Here is the target, an outer membrane beta-barrel domain-containing protein from Pedobacter: MNVLKKLICCLLMVVSINSSAQVAREKGKWGFLLKSNINFFQSSDQNIDVKTDLGWGLGHFYAKKFSNLIALDVEAQVNFERHTLSSKTSNMNLKLRDVNIAVPLKLKIRLYKELSLITGAEYLHVINKQKEELKLQNNNYLGLVGAGYAIKFKHFTGVPEISYRLGLNNALSTSPLHNYNLKRSAVTFGIKIM

And here is the starting binder, a nanobody: QVKLQESGGGLVQPGESLTLSCAVSVRITQNMFMGWYRQAPGKQREMVASIGPNGSAAYLDSVKGRFTVSRDNTKNTVKLQMNSLKPEDTAIYYCNALELLKDDAASYWGQGTQVTVSS

Predicted starting complex, target first:
Amino acid sequence: MNVLKKLICCLLMVVSINSSAQVAREKGKWGFLLKSNINFFQSSDQNIDVKTDLGWGLGHFYAKKFSNLIALDVEAQVNFERHTLSSKTSNMNLKLRDVNIAVPLKLKIRLYKELSLITGAEYLHVINKQKEELKLQNNNYLGLVGAGYAIKFKHFTGVPEISYRLGLNNALSTSPLHNYNLKRSAVTFGIKIM
Amino acid sequence: QVKLQESGGGLVQPGESLTLSCAVSVRITQNMFMGWYRQAPGKQREMVASIGPNGSAAYLDSVKGRFTVSRDNTKNTVKLQMNSLKPEDTAIYYCNALELLKDDAASYWGQGTQVTVSS
């Protein structure tokens, strides 16, 4: 089990213990989310252009406050992603697509009023079939940083969020393009409703 | 249409070597990745080795150090040198060409050649 999996397990255990101790004070909140992504691959190969493409997703989340400053969000998402790989030395725009399930764990730190910083980790699993010769990595691990702002309305709270997500492992499984060492990355815009 | 024909398979003893060859019906271009895949009985096909237009090669972990892929674009051939063969290397080996096009990729497969390493 890699370091990220161990960290996620430890965080879930801490949240579970903390939630038990604080059940009488505050209940967690459930909600749904919509998001859109600007996806891109990062590579150390100088012949690879960084090209953006679009993705979108939806899901549910559970949010638990532990203090006025600290909260934790756990999300379950289904995402529909496009990726473009381009070469500076050829007239090539190779397009890749995936459908994935993602489970971000987000630590939120209140900065000022309704504004929060977000940091966390994300597990992402590709579920659609891929061509043998152009296969995306099934299991992906990402770090994330971002910000969110809570906006209270009469009957609900909306939370726009922006985050930068950086892949920690190779985005391609064993394939002809594996040696480019591509990292899955995105700028994500989302809205949570609770 | 690109056609691929494998040759060089056979029956060998553990520890022996084989060289597979793949003849390509067209000139191998600078937008082609050439590769070798294998399929053992009851298993899914897996990539064994690939070689890109710049000569960069990638290998399955279990064959690293034992197998070497090479390409000769002027002779339209791709070769797989398999050393220190093990019974678990027994499979049908397929040649593949992945041609990168402007907005798409085309994939071509050979019919396969049997490699059997006796136990």
């Amino acid at each position: 089990m890699n370091v990220l999996k161990k960290l996620i397990c430890c965080l879930l255990m801490v949240v579970s213990i903390n939630s038990s101790a604080q059940v009488a004070r505050e209940k967690g909140k459930w909600g749904f989310l919509l998001k859109s992504n600007i996806n891109f691959f990062q590579s150390s190969d100088q012949n690879i252009d960084v090209k953006t493409d679009l993705g979108w997703g939806l899901g549910h989340f559970y949010a638990k406050k532990f203090s006025n400053l600290i909260a934790l969000d756990v999300e379950a998402q289904v995402n529909f992603e496009r990726h473009t790989l381009s070469s500076k030395t050829s007239n090539m725009n190779l397009k890749l697509r995936d459908v994935n399930i993602a489970v971000p764990l987000k630590l939120k730190i209140r900065l000022y009023k309704e504004l929060s910083l977000i940091t966390g980790a994300e597990y992402l699993h590709v579920i659609n079939k891929q061509k043998e010769e152009l296969k995306l990595q099934n299991n992906n691990y990402l770090g994330l940083v971002g910000a969110g702002y809570a906006i209270k309305f009469k009957h609900f709270t909306g939370v726009p969020e922006i985050s930068y997500r950086l892949g920690l492992n190779n985005a391609l499984s064993t394939s002809p393009l594996h040696n480019y060492n591509l990292k899955r990355s995105a700028v994500t815009f989302g809205i949570k409703i609770m | 249409q690109v056609k691929l024909q494998e040759s060089g398979g056979g029956l060998v003893q553990p520890g022996e070597s084989l060289t597979l060859s793949c003849a390509v019906s067209v000139r191998i271009t600078q937008n082609m990745f050439m590769g070798w895949y294998r399929q053992a009985p009851g298993k899914q096909r897996e990539m064994v080795a690939s070689i890109g237009p710049n000569g960069s090669a990638a290998y399955l972990d279990s064959v690293k150090g034992r197998f070497t892929v090479s390409r000769d674009n002027t002779k339209n051939t791709v070769k797989l040198q398999m050393n220190s063969l093990k019974p678990e290397d027994t499979a049908i080996y397929y040649c593949n060409a992945l041609e990168l096009l402007k907005d798409d990729a085309a994939s071509y497969w050979g019919q396969g050649t049997q490699v059997t390493v006796s136990s």

The site spans target residues 91–94 in a strand, 131–134 in a loop, and 174–180, where a loop runs into a helix. Numbering is sequential along each chain, with no antibody scheme. Every structure and binding change below is a computational prediction, not an observation.

Binder F33 in CDR1 lies against target P176, L177 and Y180, while CDR2 reaches N179. CDR3 meets the target's strand, E133, L134 and P176. From the framework, M47 covers target T174 to P176 and R45 forms a salt bridge with E132. Each step edits the best design so far, called the template.

We begin with D103Y in CDR3, where the aspartate only brushes target N93. Predicted affinity is about the same, and the template stays. The tyrosine rests against N93 and binder A105 gains a backbone hydrogen bond to target K131, but binder S56 loses its bond to target N179. The gains and loss may cancel.

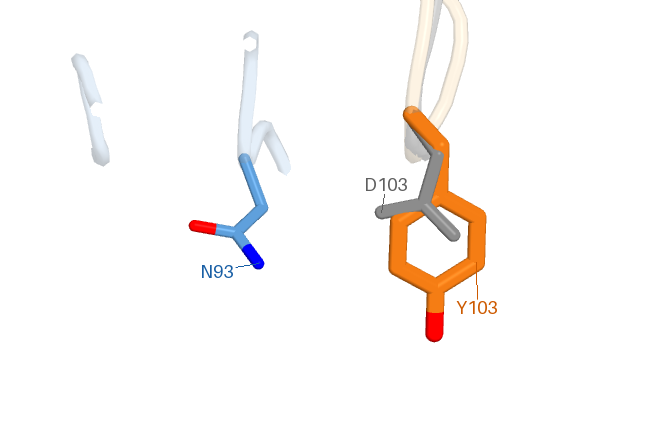
D103Y beside target N93, with the old side chain in gray, the new one in orange and the target in blue. These views use one predicted model apiece and draw its polar contacts as dashes; only those that persist from model to model count as bonds in the text.

N96H replaces a CDR3 asparagine that grazes target E133. This is predicted to weaken binding. The pose shifts, leaving the histidine faintly touching target S175 and P176. New contacts form at target L177 and N179, but binder R45 loses its salt bridge and M47 leaves target T174 and P176. Position 96 may matter mainly for how the nanobody sits.

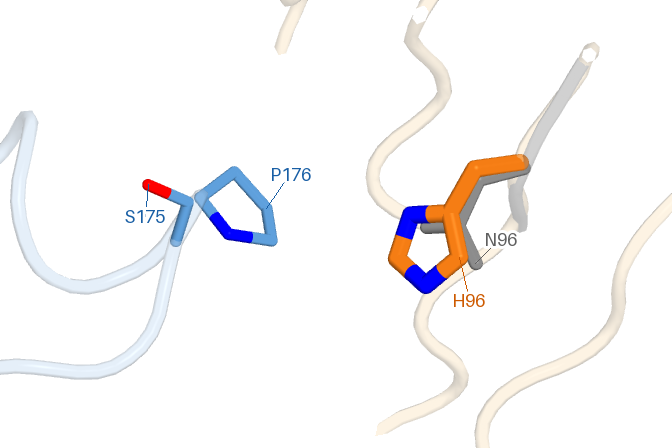
N96H near target S175 and P176, with the old binder laid onto the new pose.

Next come S56T, A58S, L100A and S107A together. The serines hydrogen-bond to target N179 and E133 respectively, A58 skims N179, and L100 leans on M92. Predicted affinity is lower. All four new side chains find contacts, yet both serine hydrogen bonds disappear and A100 lies by target N93 and L94 instead. Losing those bonds and the leucine's bulk may outweigh a new salt bridge from binder D104 to target K131.

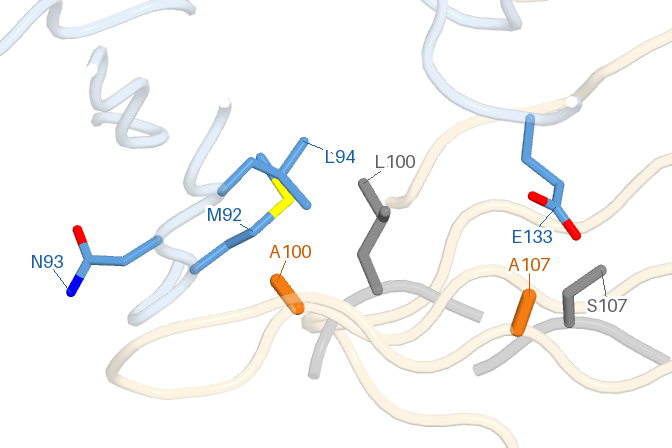
L100A and S107A with target M92, N93, L94 and E133.

F33L, S56H and S107E change the ring over target P176, L177 and Y180, along with the same two serines. The step is predicted to weaken binding sharply, and the complex cannot be placed reliably. Leucine lacks the ring's flat face, and a glutamate could repel target E133, though neither effect is isolated.

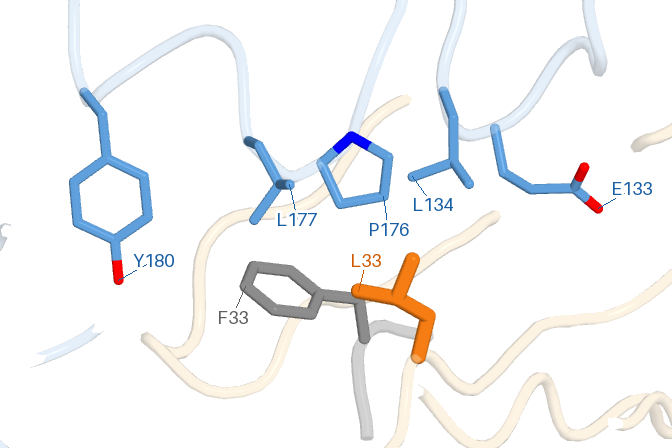
F33L with target E133, L134, P176, L177 and Y180.

Now A58S comes alone, at the CDR2 alanine just within reach of target N179. Predicted affinity is essentially unchanged, so the template stands. Serine makes the same faint contact, suggesting that the earlier four-edit loss came mostly from the other edits.

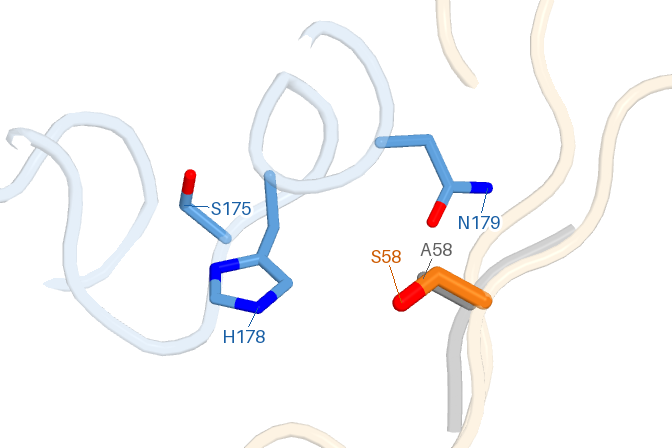
A58S near target S175, H178 and N179.

F33Y, A57L and L100W enlarge the ring on target P176, the alanine whose backbone bonds to N179, and the leucine on M92. Predicted affinity falls, with no dependable pose to inspect. Crowding is plausible, but we cannot say where.

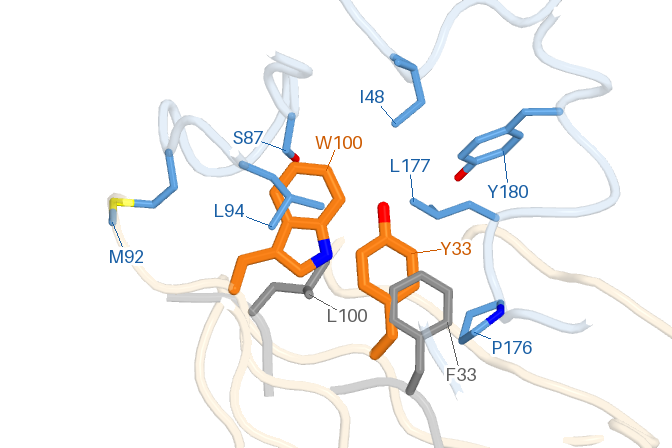
L100W and F33Y with target residues including M92, L94, P176, L177 and Y180.

D103E lengthens the acid at the fringe of target N93. It is predicted to leave binding much as it was, and is not kept. Glutamate brushes N93 just as lightly, so the extra reach seems to find no partner.

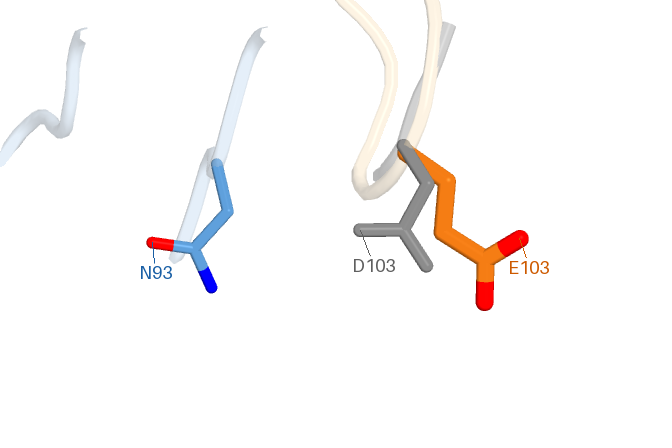
D103E beside target N93.

The next step combines A58H, N96K, K102L and S107R. A58 and N96 make only glancing contacts, K102 pairs backbone to backbone with target N93, and S107 bonds to E133. Predicted affinity is far lower, and the docking is uncertain. Positive charges might seem to suit target E132 and E133, but these long side chains may not fit.

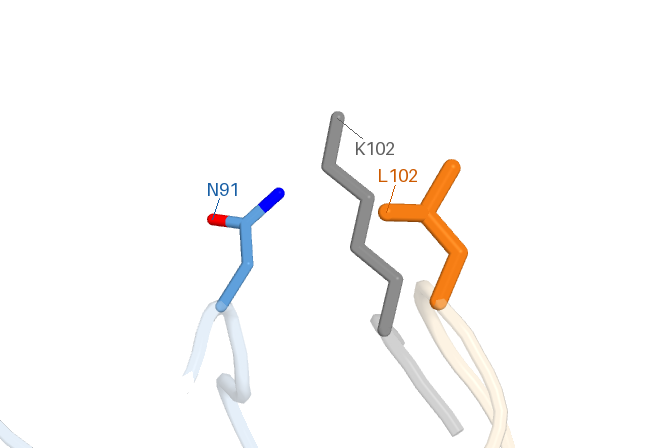
K102L near target N91, with the variant laid onto the template's pose.

N96G, L101V and D103R alter CDR3 residues that scarcely reach target E133, M92 and N93, respectively. Together they are predicted to weaken binding greatly, and no trustworthy pose emerges. Such light contacts don't explain the loss; a change in loop shape might.

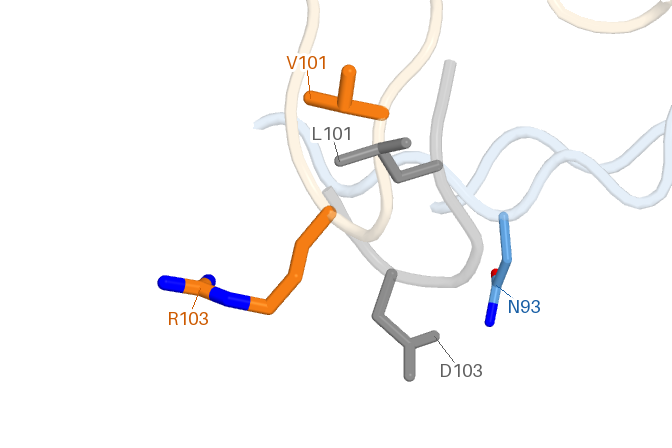
D103R and L101V near target N93.

N96L, L98N and L101F revisit two of those positions and add L98, which nestles against target E133, L134 and P176. Predicted affinity drops steeply, again without a reliable arrangement. A polar asparagine probably suits that largely hydrophobic patch poorly, although its companions could also be responsible.

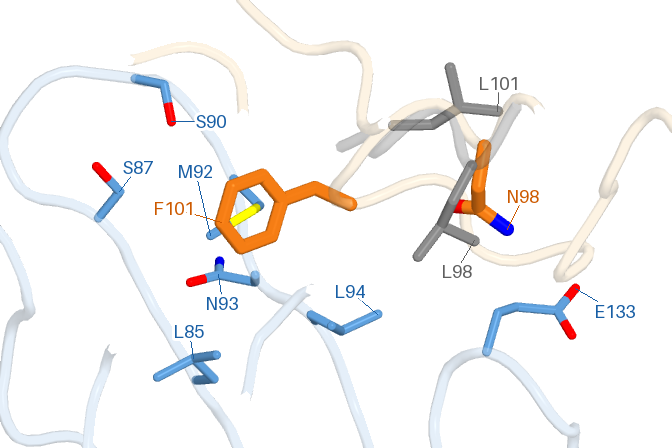
L101F and L98N with target residues including M92, N93, L94 and E133, the variant laid onto the template's pose.

A105F puts a ring in CDR3 where alanine hardly reaches target L94, K131 and L134. This is predicted to strengthen binding, and the design becomes the template. F105 settles against target K131, E133 and L134, and binder W109 picks up E133, while L98 gives up L134. The ring likely fills spare room, since even charged residues offer carbon stems to lie against.

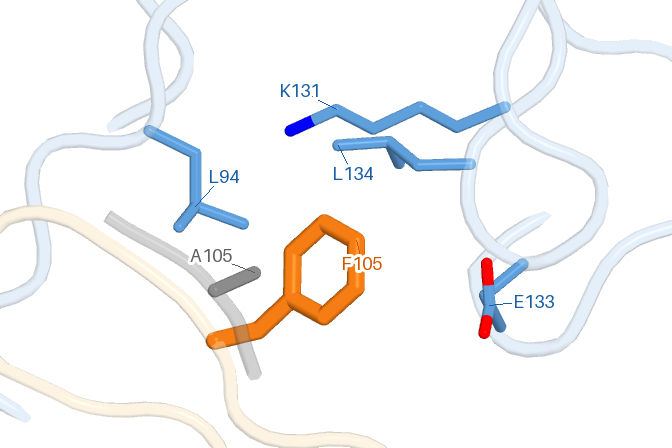
A105F with target L94, K131, E133 and L134.

L98E, L101K and S107D introduce charges. L98 contacts target E133 and P176, L101 skims M92, and S107 bonds to E133. Predicted affinity is much lower, and the pose is unresolved. Placing two acids beside the target's E133 probably causes repulsion.

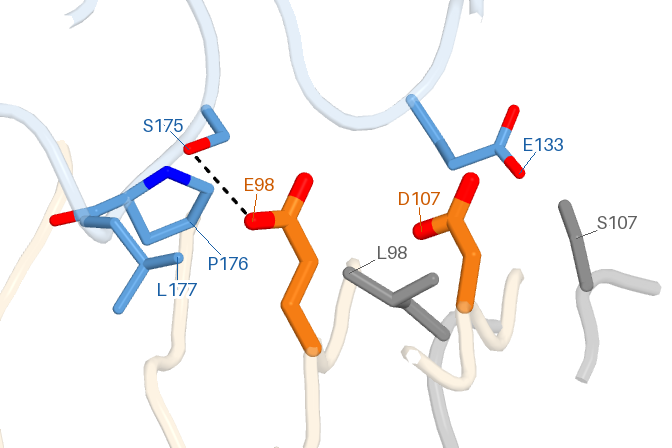
L98E and S107D with target E133, S175, P176 and L177.

A57T, A58N, L101T and F105P follow. A57 has its backbone bond to target N179, A58 and L101 touch only lightly, and F105 covers K131, E133 and L134. The combination is predicted to weaken binding. T57 keeps the bond, N58 meets target N179, and P105 contacts L94 and L134 while its backbone bonds to K131. However, binder K102 loses its pairing with target N93 and L98 leaves P176, so proline may be reshaping CDR3.

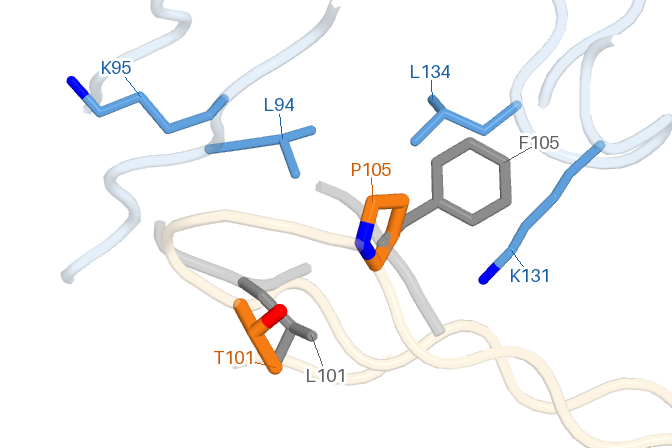
F105P and L101T with target L94, K95, K131 and L134, the old binder laid onto the new pose.

Then come A58E, L98M and D104E. A58 grazes target S175, H178 and N179, L98 sits on E133 and P176, and D104 brushes L94 and K131. Predicted affinity is higher, and all three edits enter the template. E58 hydrogen-bonds to target H178 and N179, M98 keeps the leucine's contacts, and E104 stays peripheral. Binder Y37 and R45 close against target E132 and D103 bonds to N93, though A57 loses its bond. The polar network at 58 is a plausible contributor, but no edit is tested alone.

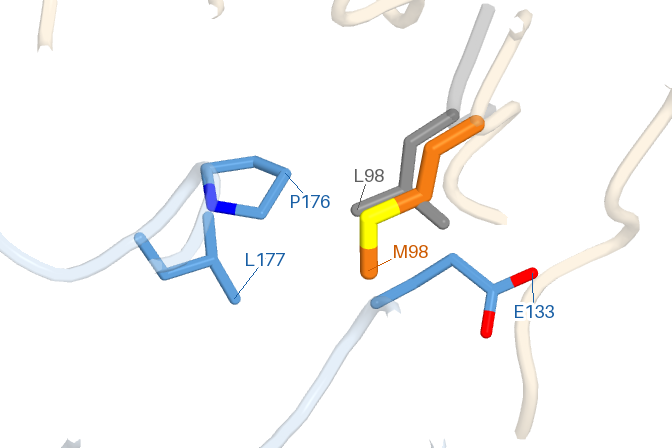
L98M with target E133, P176 and L177.

S56R, N96I and S107M replace the serines bonded to target N179 and E133, plus the asparagine grazing E133. Predicted affinity falls a long way. R56 bonds to target N179 through its backbone, I96 skims P176, and M107 lies on E133 and P176 without a hydrogen bond. Binder Y37 and R45 let go of target E132, salt bridge included. That loss echoes N96H, hinting again at position 96.

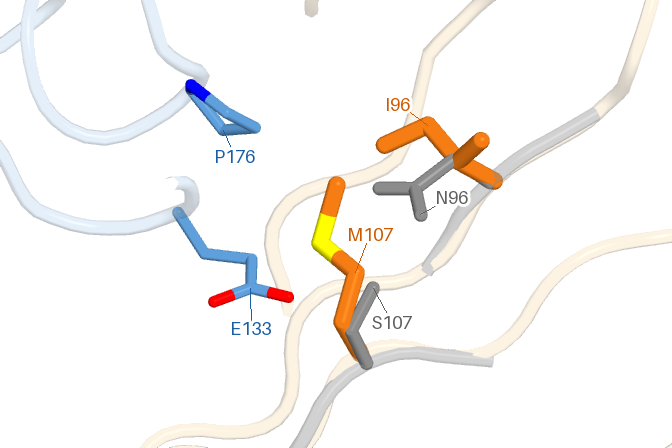
S107M and N96I with target E133 and P176, the old binder laid onto the new pose.

A57P, E58N, L100I and D103Y arrive together. A57 now only grazes target N179, E58 bonds to H178 and N179, L100 rests on M92, and D103 bonds to N93. The step is predicted to strengthen binding, giving a new template. P57 restores the backbone bond to target N179, while N58 lies against N179 and bonds to the S175 backbone. I100 keeps target M92, Y103 meets N93, and binder K102 reaches N91. Proline may steady CDR2, but credit is shared, and D103Y alone made little difference earlier.

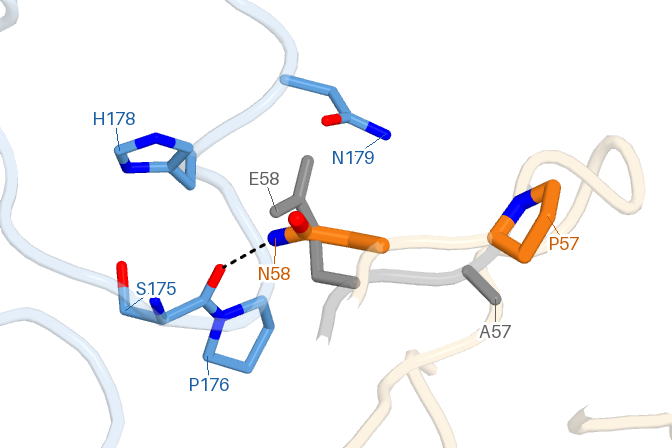
E58N and A57P with target S175, P176, H178 and N179.

M98L, I100L, Y103N and F105A change the residues touching, in turn, target E133 and P176, M92, N93, and the K131–L134 loop. Predicted affinity is far lower. Both leucines preserve their predecessors' contacts, but N103 and A105 hardly reach the target, and binder W109 loses target E133. Removing F105 probably matters, since adding it alone helped.

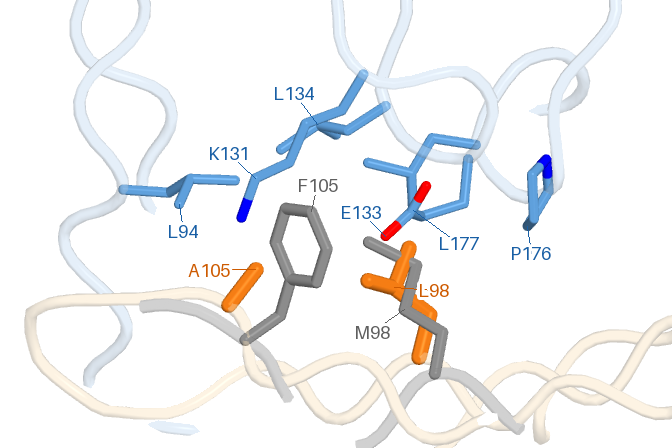
M98L and F105A with target L94, K131, E133, L134, P176 and L177.

The best design overall carries A57P, A58N, L98M, L100I, D103Y, D104E and A105F. Its predicted affinity is far higher than the start's, and its interface is modelled with confidence.

Its sequence is: QVKLQESGGGLVQPGESLTLSCAVSVRITQNMFMGWYRQAPGKQREMVASIGPNGSPNYLDSVKGRFTVSRDNTKNTVKLQMNSLKPEDTAIYYCNAMEILKYEFASYWGQGTQVTVSS

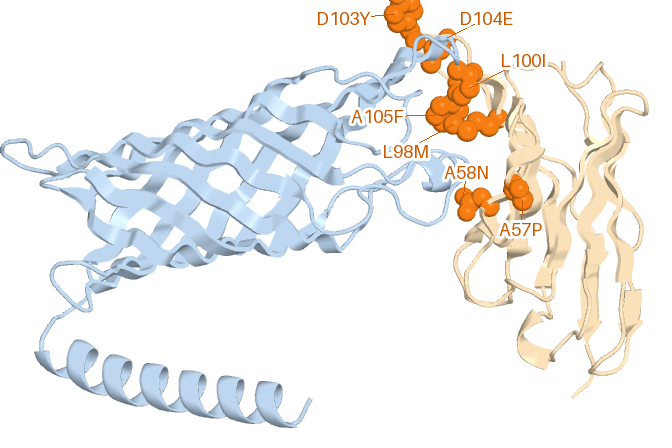
The final complex, target in pale blue and binder in pale orange, with side chains that differ from the start as orange spheres.

So what does this target want? The predictions favor hydrophobic cover for its P176, from binder F33, M47 and methionine or leucine at 98, and an aliphatic side chain at 100 for its M92. The clearest single gain is phenylalanine at 105, against target K131, E133 and L134. The favored polar contacts are binder R45 with target E132, S107 with E133, the K102 backbone with N93, and CDR2 with the region around N179, where glutamate and asparagine at 58 each appear in improved designs. Position 103 tolerates an acid or tyrosine.

The predictions argue against replacing binder N96 and, on evidence from combined edits only, against changing F33 or S107, making 98 polar, or placing acids beside target E133.